# Nanobody mutations at the interface with cyanophage Pam3 gp18

The target was the cyanophage baseplate Pam3 plug gp18 domain-containing protein.

Target sequence: MATTFYEVPLSGAPQTFSASINGTTYNLRFTYQNVDQGGWVLDIADASGNAIVQGIPLVTGADLLAQYGYLGLGAGLFVTTDGDPDAVPTFDNLGTTSHLYVAITT

Starting nanobody (both chains numbered sequentially): DVQLVESGGGLVQAGGSLRLSCAASGFTFSNNAMYWGRQAPGKGREWVSGIQNDGGRAAYASSVKGRFTISRDNAKNTLYLQMNNLKPEDTALYYCVKTKDDGTTLVLGLDGLDYWGQGTQVTVSS

Backbone model:
């Protein structure tokens, strides 16, 4: 069993990134929640824009999709931060020193 | 009709650099995301990097991130891979790759990557 990690090419701005994962196109929408306990948030939609999962916080230390295996994406999502593996992404460092990876196990 | 012709491979010592090129023809290059894949001796094919049709975003396998840079020149119908800080485990046949149909969505992983060129050999000695 081999797991391959693919870095999602993000920048330090709210954005939508479309990717094909296991033959299916998903729209990944990244927004920053500017509130007291805010941070980067991910929404996942299908190719037609229909919501699949909304409100996933970008945190380190766990598969962001661990609770969503029933959705059948066949992939995990992981966040890392250079120098401090427990630090969550900030507004300024997403895509530079904070990284999002898609993990696909074959 | 689709032709993907890789070049620039060779023998290099660990820590060295190579730049691969892929000359593309038989399709509208600027309407396609493009990819590099590789196959080490005795192993399956591996997704290495992909770049959107306009060059706006690029993705990398974690094993090469920070060392390899994918780029493209749509005026010349050419895809590039700059490989720095090469390691013996980078030894492989490197392929220029695209999806069967035109596609601007980046494919992460090998599923849907149907056209592979002839390959150019990269050998990294210790």
């Amino acid at each position: 069993m081999a797991t391959t990690f693919y870095e999602v090419p993000l920048s330090g701005a709210p954005q939508t990134f479309s990717a094909s994962i296991n033959g299916t196109t998903y729209n990944l929408r990244f927004t920053y929640q500017n509130v007291d306990q805010g941070g980067w948030v991910l929404d996942i939609a299908d190719a037609s824009g229909n919501a699949i999962v909304q409100g996933i916080p970008l945190v380190t230390g766990a598969d962001l999709l661990a609770q969503y295996g029933y959705l059948g994406l066949g992939a995990g999502l992981f966040v890392t931060t250079d120098g401090d593996p427990d630090a969550v992404p900030t507004f300024d460092n997403l895509g530079t020193t904070s990284h999002l990876y898609v993990a696909i196990t074959t | 009709d689709v032709q993907l012709v890789e070049s620039g491979g060779g023998l290099v010592q660990a820590g060295g650099s190579l730049r691969l090129s892929c000359a593309a023809s038989g399709f509208t290059f600027s309407n396609n995301a493009m990819y590099w894949g590789r196959q080490a001796p005795g192993k399956g094919r591996e997704w290495v990097s992909g770049i959107q049709n306009d060059g706006g975003r690029a993705a990398y396998a974690s094993s090469v991130k920070g060392r390899f840079t994918i780029s493209r020149d749509n005026a010349k119908n050419t895809l590039y891979l700059q490989m720095n800080n090469l390691k013996p485990e980078d030894t492989a046949l490197y392929y220029c790759v695209k999806t069967k149909d035109d596609g601007t969505t980046l494919v992460l992983g090998l599923d849907g990557l149907d056209y592979w060129g002839q390959g150019t050999q990269v050998t990294v000695s210790s």

All structures and effects described here came from computational modelling of the interface, and none was measured.

## A59P

With A59P, the complex was predicted to form more readily. In CDR2, Ala59 had rested on target Pro9, whereas Pro59 lay against target Val8. Several contacts shifted elsewhere, including a new hydrogen bond from nanobody Thr105 to target Ser18. Proline may have suited this nonpolar patch while stiffening the backbone. The candidate became the reference.

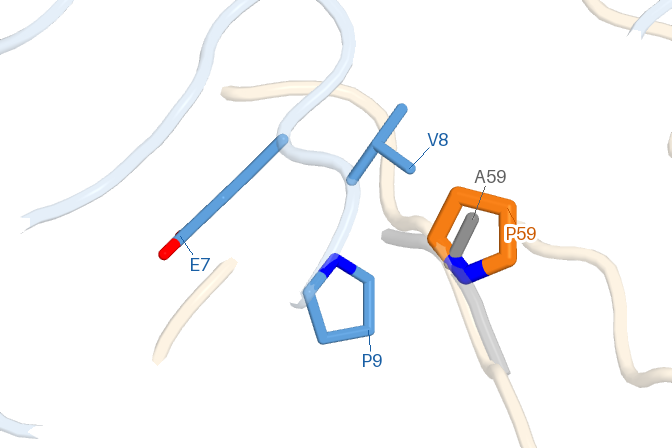
A59P beside target Glu7, Val8 and Pro9, with the old side chain gray, the new one orange and target residues blue. These views use one predicted model apiece and draw its polar contacts as dashes; some don't hold up in repeat predictions, and the text doesn't count them.

## L106M

For the L106M variant, predicted affinity held steady. In CDR3, Leu106 had formed backbone hydrogen bonds with target Ser18 and Ser20, and Met106 retained only the latter. A flexible hydrophobic side chain of similar size appeared acceptable, but was not adopted.

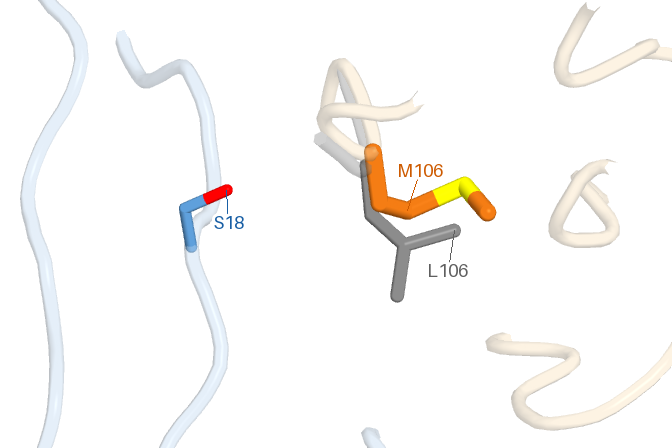
L106M near target Ser18.

## P59D

P59D was predicted to bind far more weakly than the reference. No reliable binding mode emerged once Pro59 was replaced. Aspartate probably fared poorly because it brought a charge to the nonpolar target Val8, close to the like-charged target Glu7.

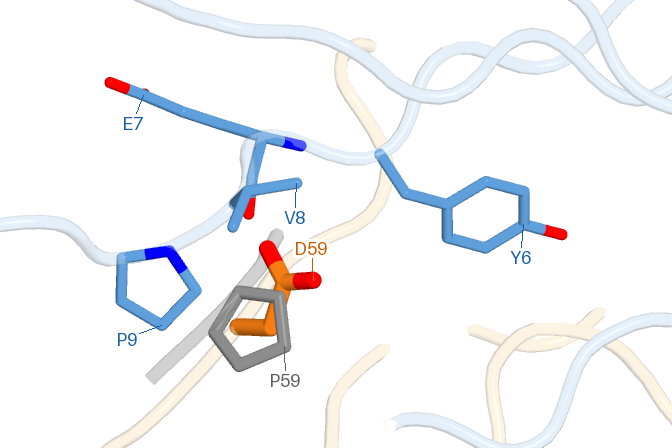
P59D with target Tyr6, Glu7, Val8 and Pro9.

## T104S/T105F/G109N

The affinity of T104S/T105F/G109N was estimated to be far below that of the reference, and its placement was uncertain. Within CDR3, Thr104 had only grazed target Ser18, and Gly109 target Tyr6. Thr105 had hydrogen-bonded to target Ser18 and lain along Ser18 to Ser20. Phenylalanine removed that hydroxyl and added bulk, although the three effects could not be separated.

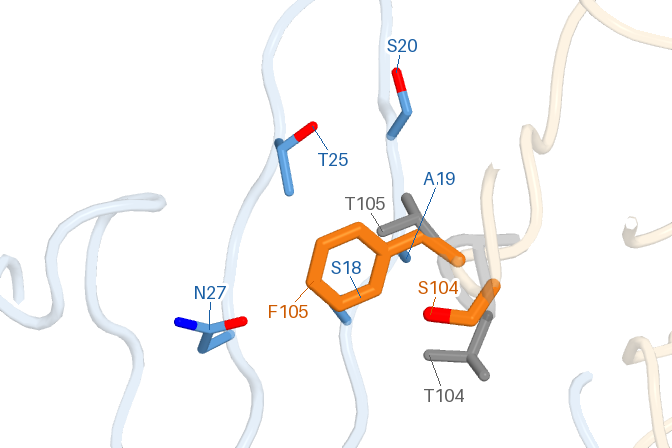
T105F and T104S overlaid on the reference pose, near target Ser18, Ala19 and Ser20.

## G109Q

With G109Q, the complex was expected to form far less readily, and the model found no dependable arrangement. Although Gly109 made little contact with target Tyr6, it may have occupied a space too tight for a side chain, or allowed a backbone bend that other residues resist.

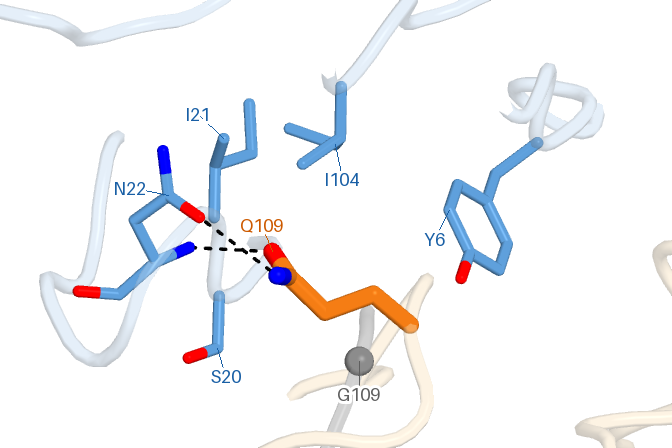
G109Q among target Tyr6, Ile21, Asn22 and Ile104.

## R57S/L108F/G109S

For R57S/L108F/G109S, computed affinity declined sharply, with no well-defined complex. Arg57 in CDR2 had contacted target Pro9, Gln15 and Phe17, while Leu108 in CDR3 had met target Val8 and Val102. Shortening the first, enlarging the second or replacing Gly109 could each have contributed.

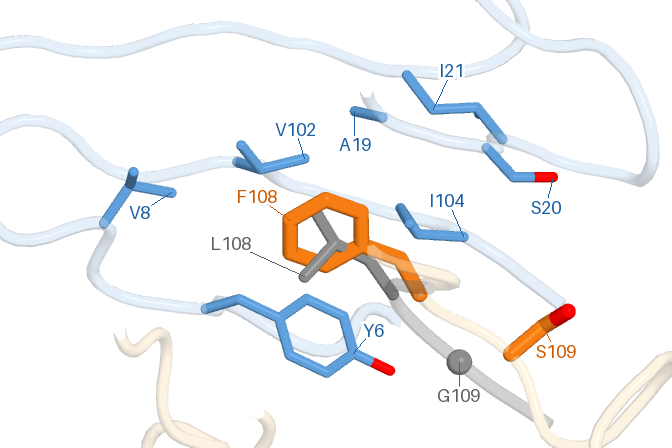
L108F and G109S with target Tyr6, Val8, Val102 and Ile104.

## L106A

Against the reference, L106A was much weaker in predicted binding. Ala106 kept the backbone bond to target Ser20 and lost that to Ser18, but so had the tolerated methionine. In addition, nanobody Arg57, Pro59 and Thr105 lost contacts with target Pro9, Val8 and Ser18, respectively. A larger side chain at 106 may therefore have supported the neighboring interface.

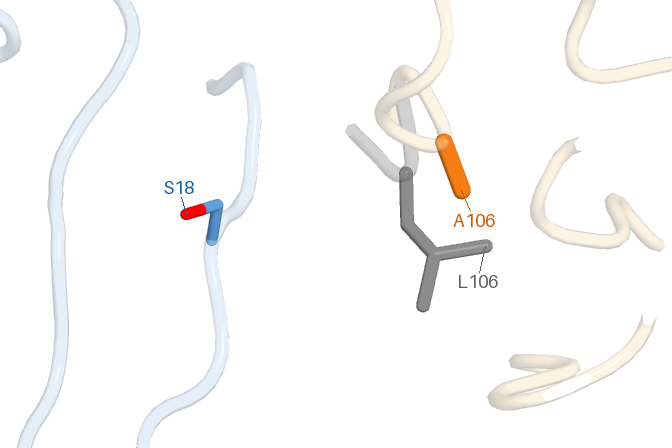
L106A near target Ser18.

## R57L

The estimated affinity of R57L was close to that of the reference. Arg57 had hydrogen-bonded to target Gln15 and the Pro9 backbone. Leu57 gave up both bonds but kept the packing on target Pro9 and Phe17 and added Val8, while nanobody Lys65 gained a hydrogen bond to target Tyr101. These gains plausibly offset the losses, and the reference was retained.

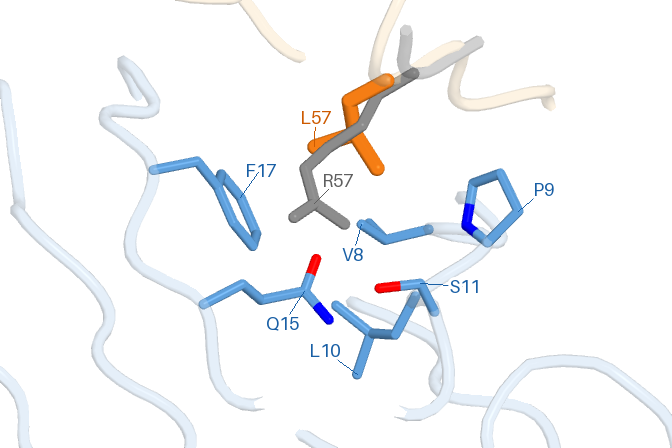
R57L with target Val8, Pro9, Gln15 and Phe17.

## G109Y

On mutation to G109Y, the complex was predicted to form much less readily. The nanobody could not be placed with confidence. Like glutamine, an aromatic ring appeared incompatible with the glycine site beside target Tyr6.

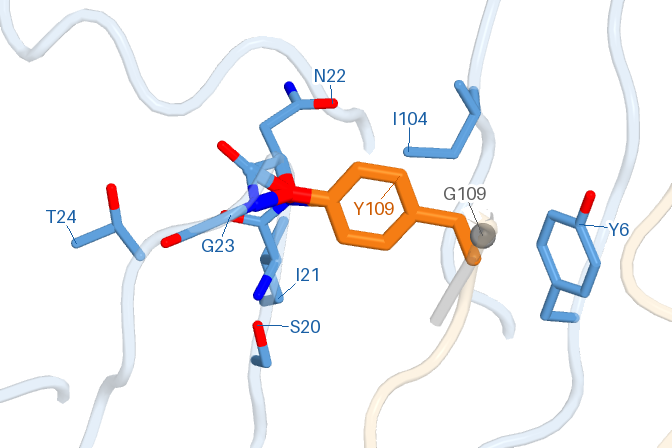
G109Y among target Tyr6, Ile21, Asn22 and Ile104.

## L108I

For the L108I variant, predicted affinity improved. Ile108 preserved the backbone bond to target Ser20 and the contact with Val102, while exchanging target Val8 for Tyr6. Isoleucine branches close to the backbone and favors extended conformations, which may have suited pairing with the target strand. This candidate, A59P/L108I, became the reference.

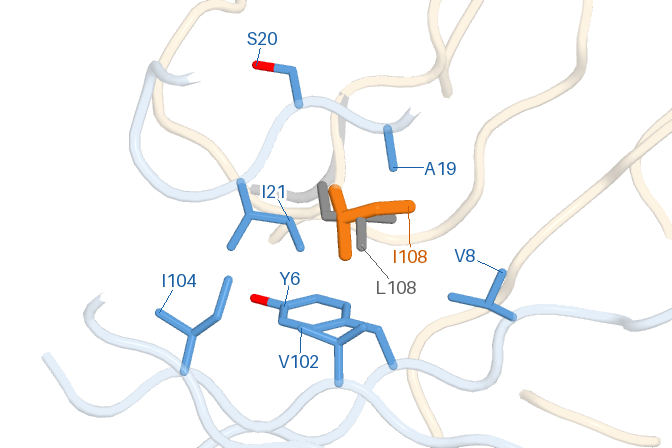
L108I with target Tyr6, Val8, Ser20 and Val102.

## A58S

A58S and the reference were equivalent in predicted binding. Both alanine and serine at this CDR2 position only brushed target Pro9, so the hydroxyl apparently added little. Ala58 was kept.

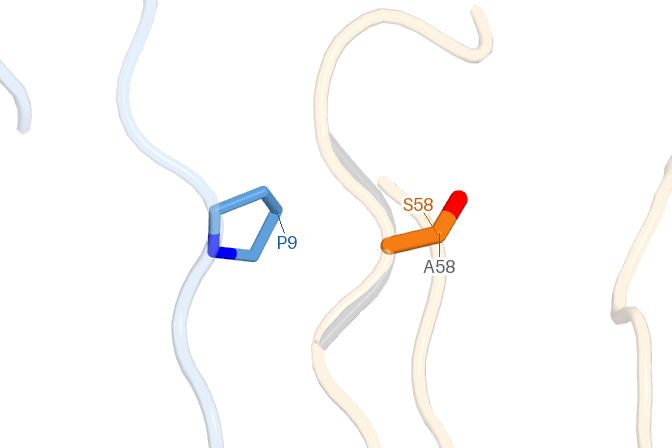
A58S beside target Pro9.

## L106F

The affinity of L106F was estimated to be lower than that of the reference. Phe106 reached target Pro9 and added a backbone bond with Ser18 to the existing one with Ser20. Meanwhile, nanobody Arg57 lost its hydrogen bonds to target Pro9 and Gln15 and its packing on Phe17, bonding instead to the backbone of target Leu10 and Gly95. The ring may have displaced the arginine without sufficient compensation.

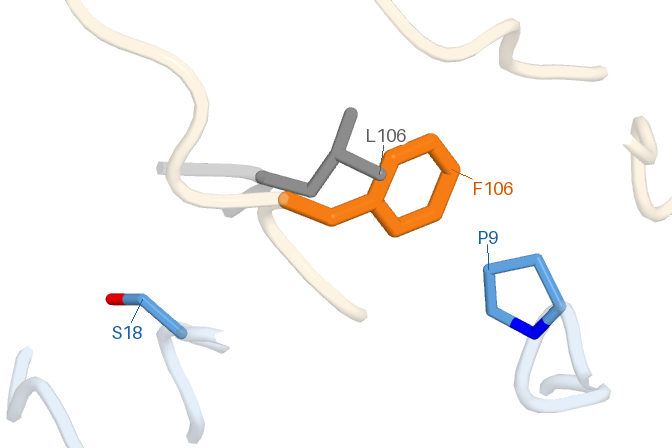
L106F with target Pro9 and Ser18.

## A58T/P59A/I108F

With A58T/P59A/I108F, the complex was expected to form far less readily. Thr58 remained peripheral, Ala59 lost target Val8, and Phe108 traded target Val102 for Ala19. Hydrogen bonds from nanobody Ser62 to target Phe5 and from Thr105 to target Ser18 also disappeared. Both had arrived with Pro59, suggesting a cost of the reversion, though no mutation was isolated here.

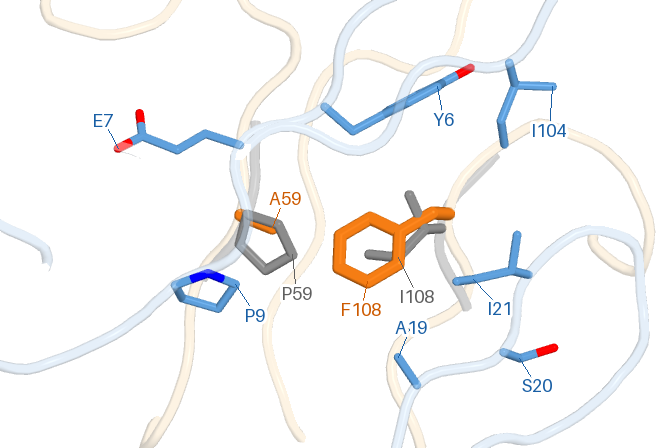
I108F and P59A with target Tyr6, Pro9, Ala19 and Ile104.

## L106Y/G109V/D111N

For L106Y/G109V/D111N, modelled affinity fell steeply, and no trustworthy pose was obtained. The mutations enlarged residue 106, neutralized CDR3 Asp111 beside target Asn22, and put a branched side chain near target Tyr6 and Ile104. Given the single substitutions at 109, loss of glycine may have been enough.

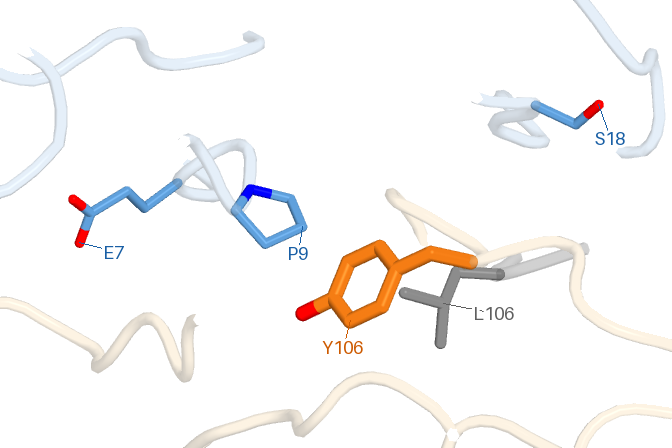
L106Y near target Glu7, Pro9 and Ser18.

## P59I/T105V/L106F

Compared with the reference, P59I/T105V/L106F was predicted to bind far more weakly. Ile59 and Phe106 both gained contact with target Phe17, while Val105 reached target Thr25 but could not hydrogen-bond to Ser18. The extra nonpolar contact evidently did not make up for losing that bond, the proline, or Leu106, whose replacement by phenylalanine had been unfavorable alone.

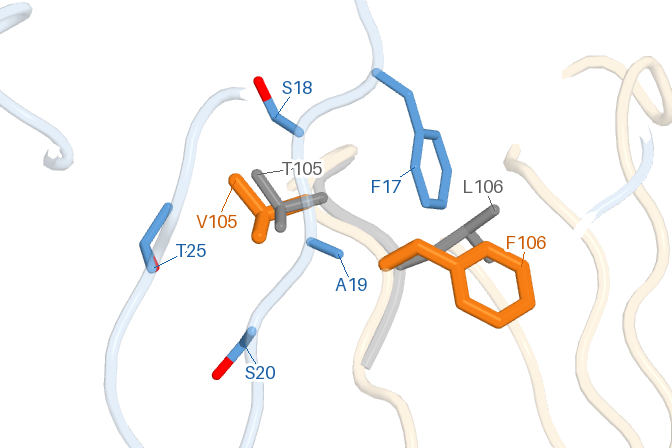
T105V and L106F with target Phe17, Ser18, Ser20 and Thr25.

## L106R/V107Y/D111Y

The estimated affinity of L106R/V107Y/D111Y was far lower than that of the reference. Arg106 bonded to the target Pro9 backbone and lay on Phe17, contacts that nanobody Arg57 lost along with target Gln15. Tyr107 stayed on target Ser20, and Tyr111 extended from target Asn22 to Gly23. Repulsion between the arginines was possible, but the contacts did not establish a cause.

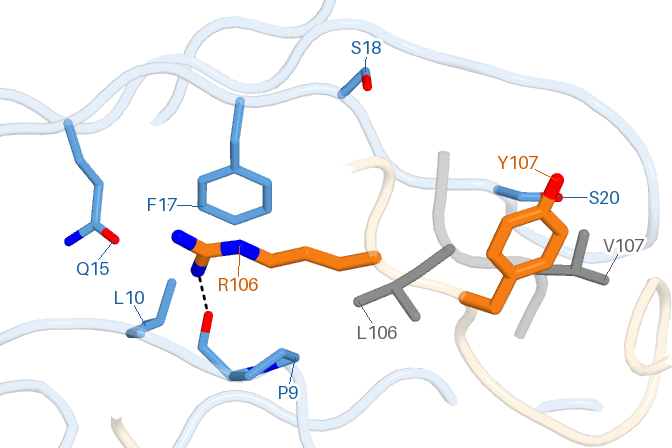
L106R and V107Y with target Pro9, Gln15, Phe17 and Ser20.

## G109R

With G109R, the complex was predicted to form far less readily, and its geometry was unresolved. A long, charged side chain beside target Tyr6 and Ile104 also proved unfavorable, suggesting that the site needed glycine's small size or flexibility.

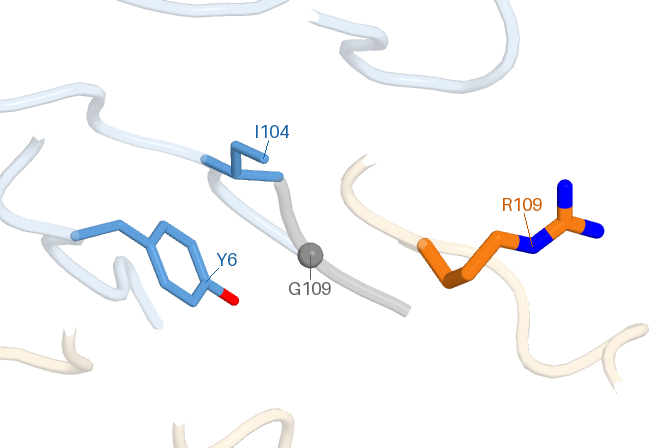
G109R overlaid on the reference pose, near target Tyr6 and Ile104.

## V107L/G109Y/D111H

For V107L/G109Y/D111H, predicted affinity dropped greatly, leaving no credible binding mode. Val107 had rested on target Ser20, and Asp111 on target Asn22. Because G109Y alone had disrupted the earlier reference, little could be inferred about the other two mutations.

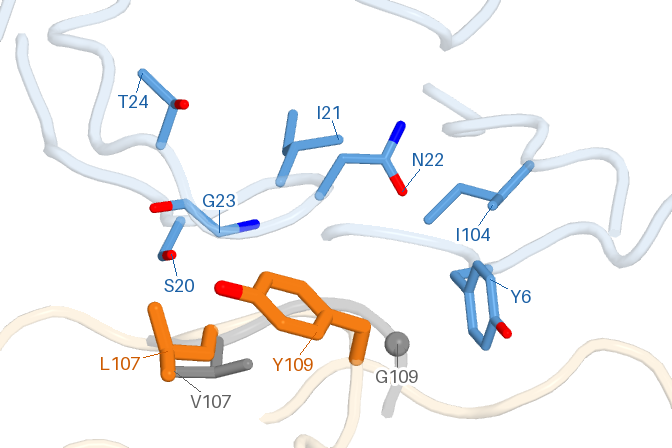
G109Y and V107L overlaid on the reference pose, near target Tyr6, Ser20, Asn22 and Ile104.

## D101R/L106Y/D111E

D101R/L106Y/D111E was stronger than the reference in predicted binding. Tyr106 lay against target Pro9 and Phe17 and formed backbone bonds with both Ser18 and Ser20. Glu111 stayed on target Asn22, and CDR3 residue 101 had no persistent target contact before or after. Nanobody Arg57 left target Pro9, Gln15 and Phe17 for Gly95, while nanobody Gln52 gained target Pro9 and Pro59 gained target Glu7.

Tyrosine may have covered the nonpolar patch well, but phenylalanine had caused a similar rearrangement with a poorer result, so the gain could not be assigned to one mutation. The candidate was adopted.

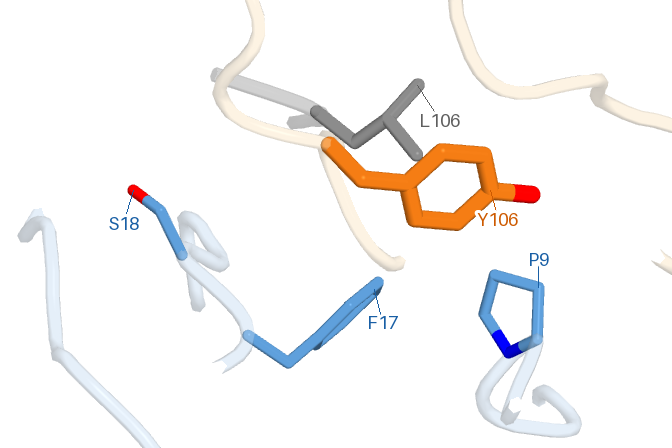
L106Y with target Pro9, Phe17 and Ser18.

## Final design and target preferences

The best design, A59P/D101R/L106Y/L108I/D111E, had a confidently modelled interface and was predicted to bind far better than the starting nanobody.

Final sequence: DVQLVESGGGLVQAGGSLRLSCAASGFTFSNNAMYWGRQAPGKGREWVSGIQNDGGRAPYASSVKGRFTISRDNAKNTLYLQMNNLKPEDTALYYCVKTKRDGTTYVIGLEGLDYWGQGTQVTVSS

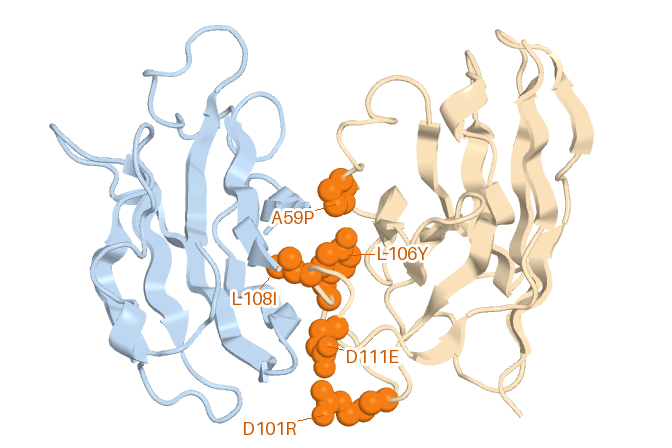
The final complex, with the target pale blue, the nanobody pale orange and the mutated side chains as orange spheres.

The predictions favored a CDR3 paired with the target strand at Ser18 and Ser20 through the backbone of residues 106 and 108. Along it, they favored Thr105, with its hydroxyl bonded to target Ser18, and Ile108, against target Tyr6, Ala19, Ile21 and Val102. Position 106 appeared to need a sizeable side chain: leucine or methionine served, as did tyrosine over target Pro9 and Phe17 when accompanied by Arg101 and Glu111.

In CDR2, proline was preferred at 59, beside target residues 7 to 9, while 57 tolerated leucine and 58 serine. Framework Trp47 on target Tyr6 and the salt bridge from Lys65 to target Glu7 were present in both the starting and final models.

The predictions argued against aspartate at 59 and against alanine, or phenylalanine on its own, at 106. Above all, they favored keeping Gly109, since every candidate that replaced it lost a reliable binding mode.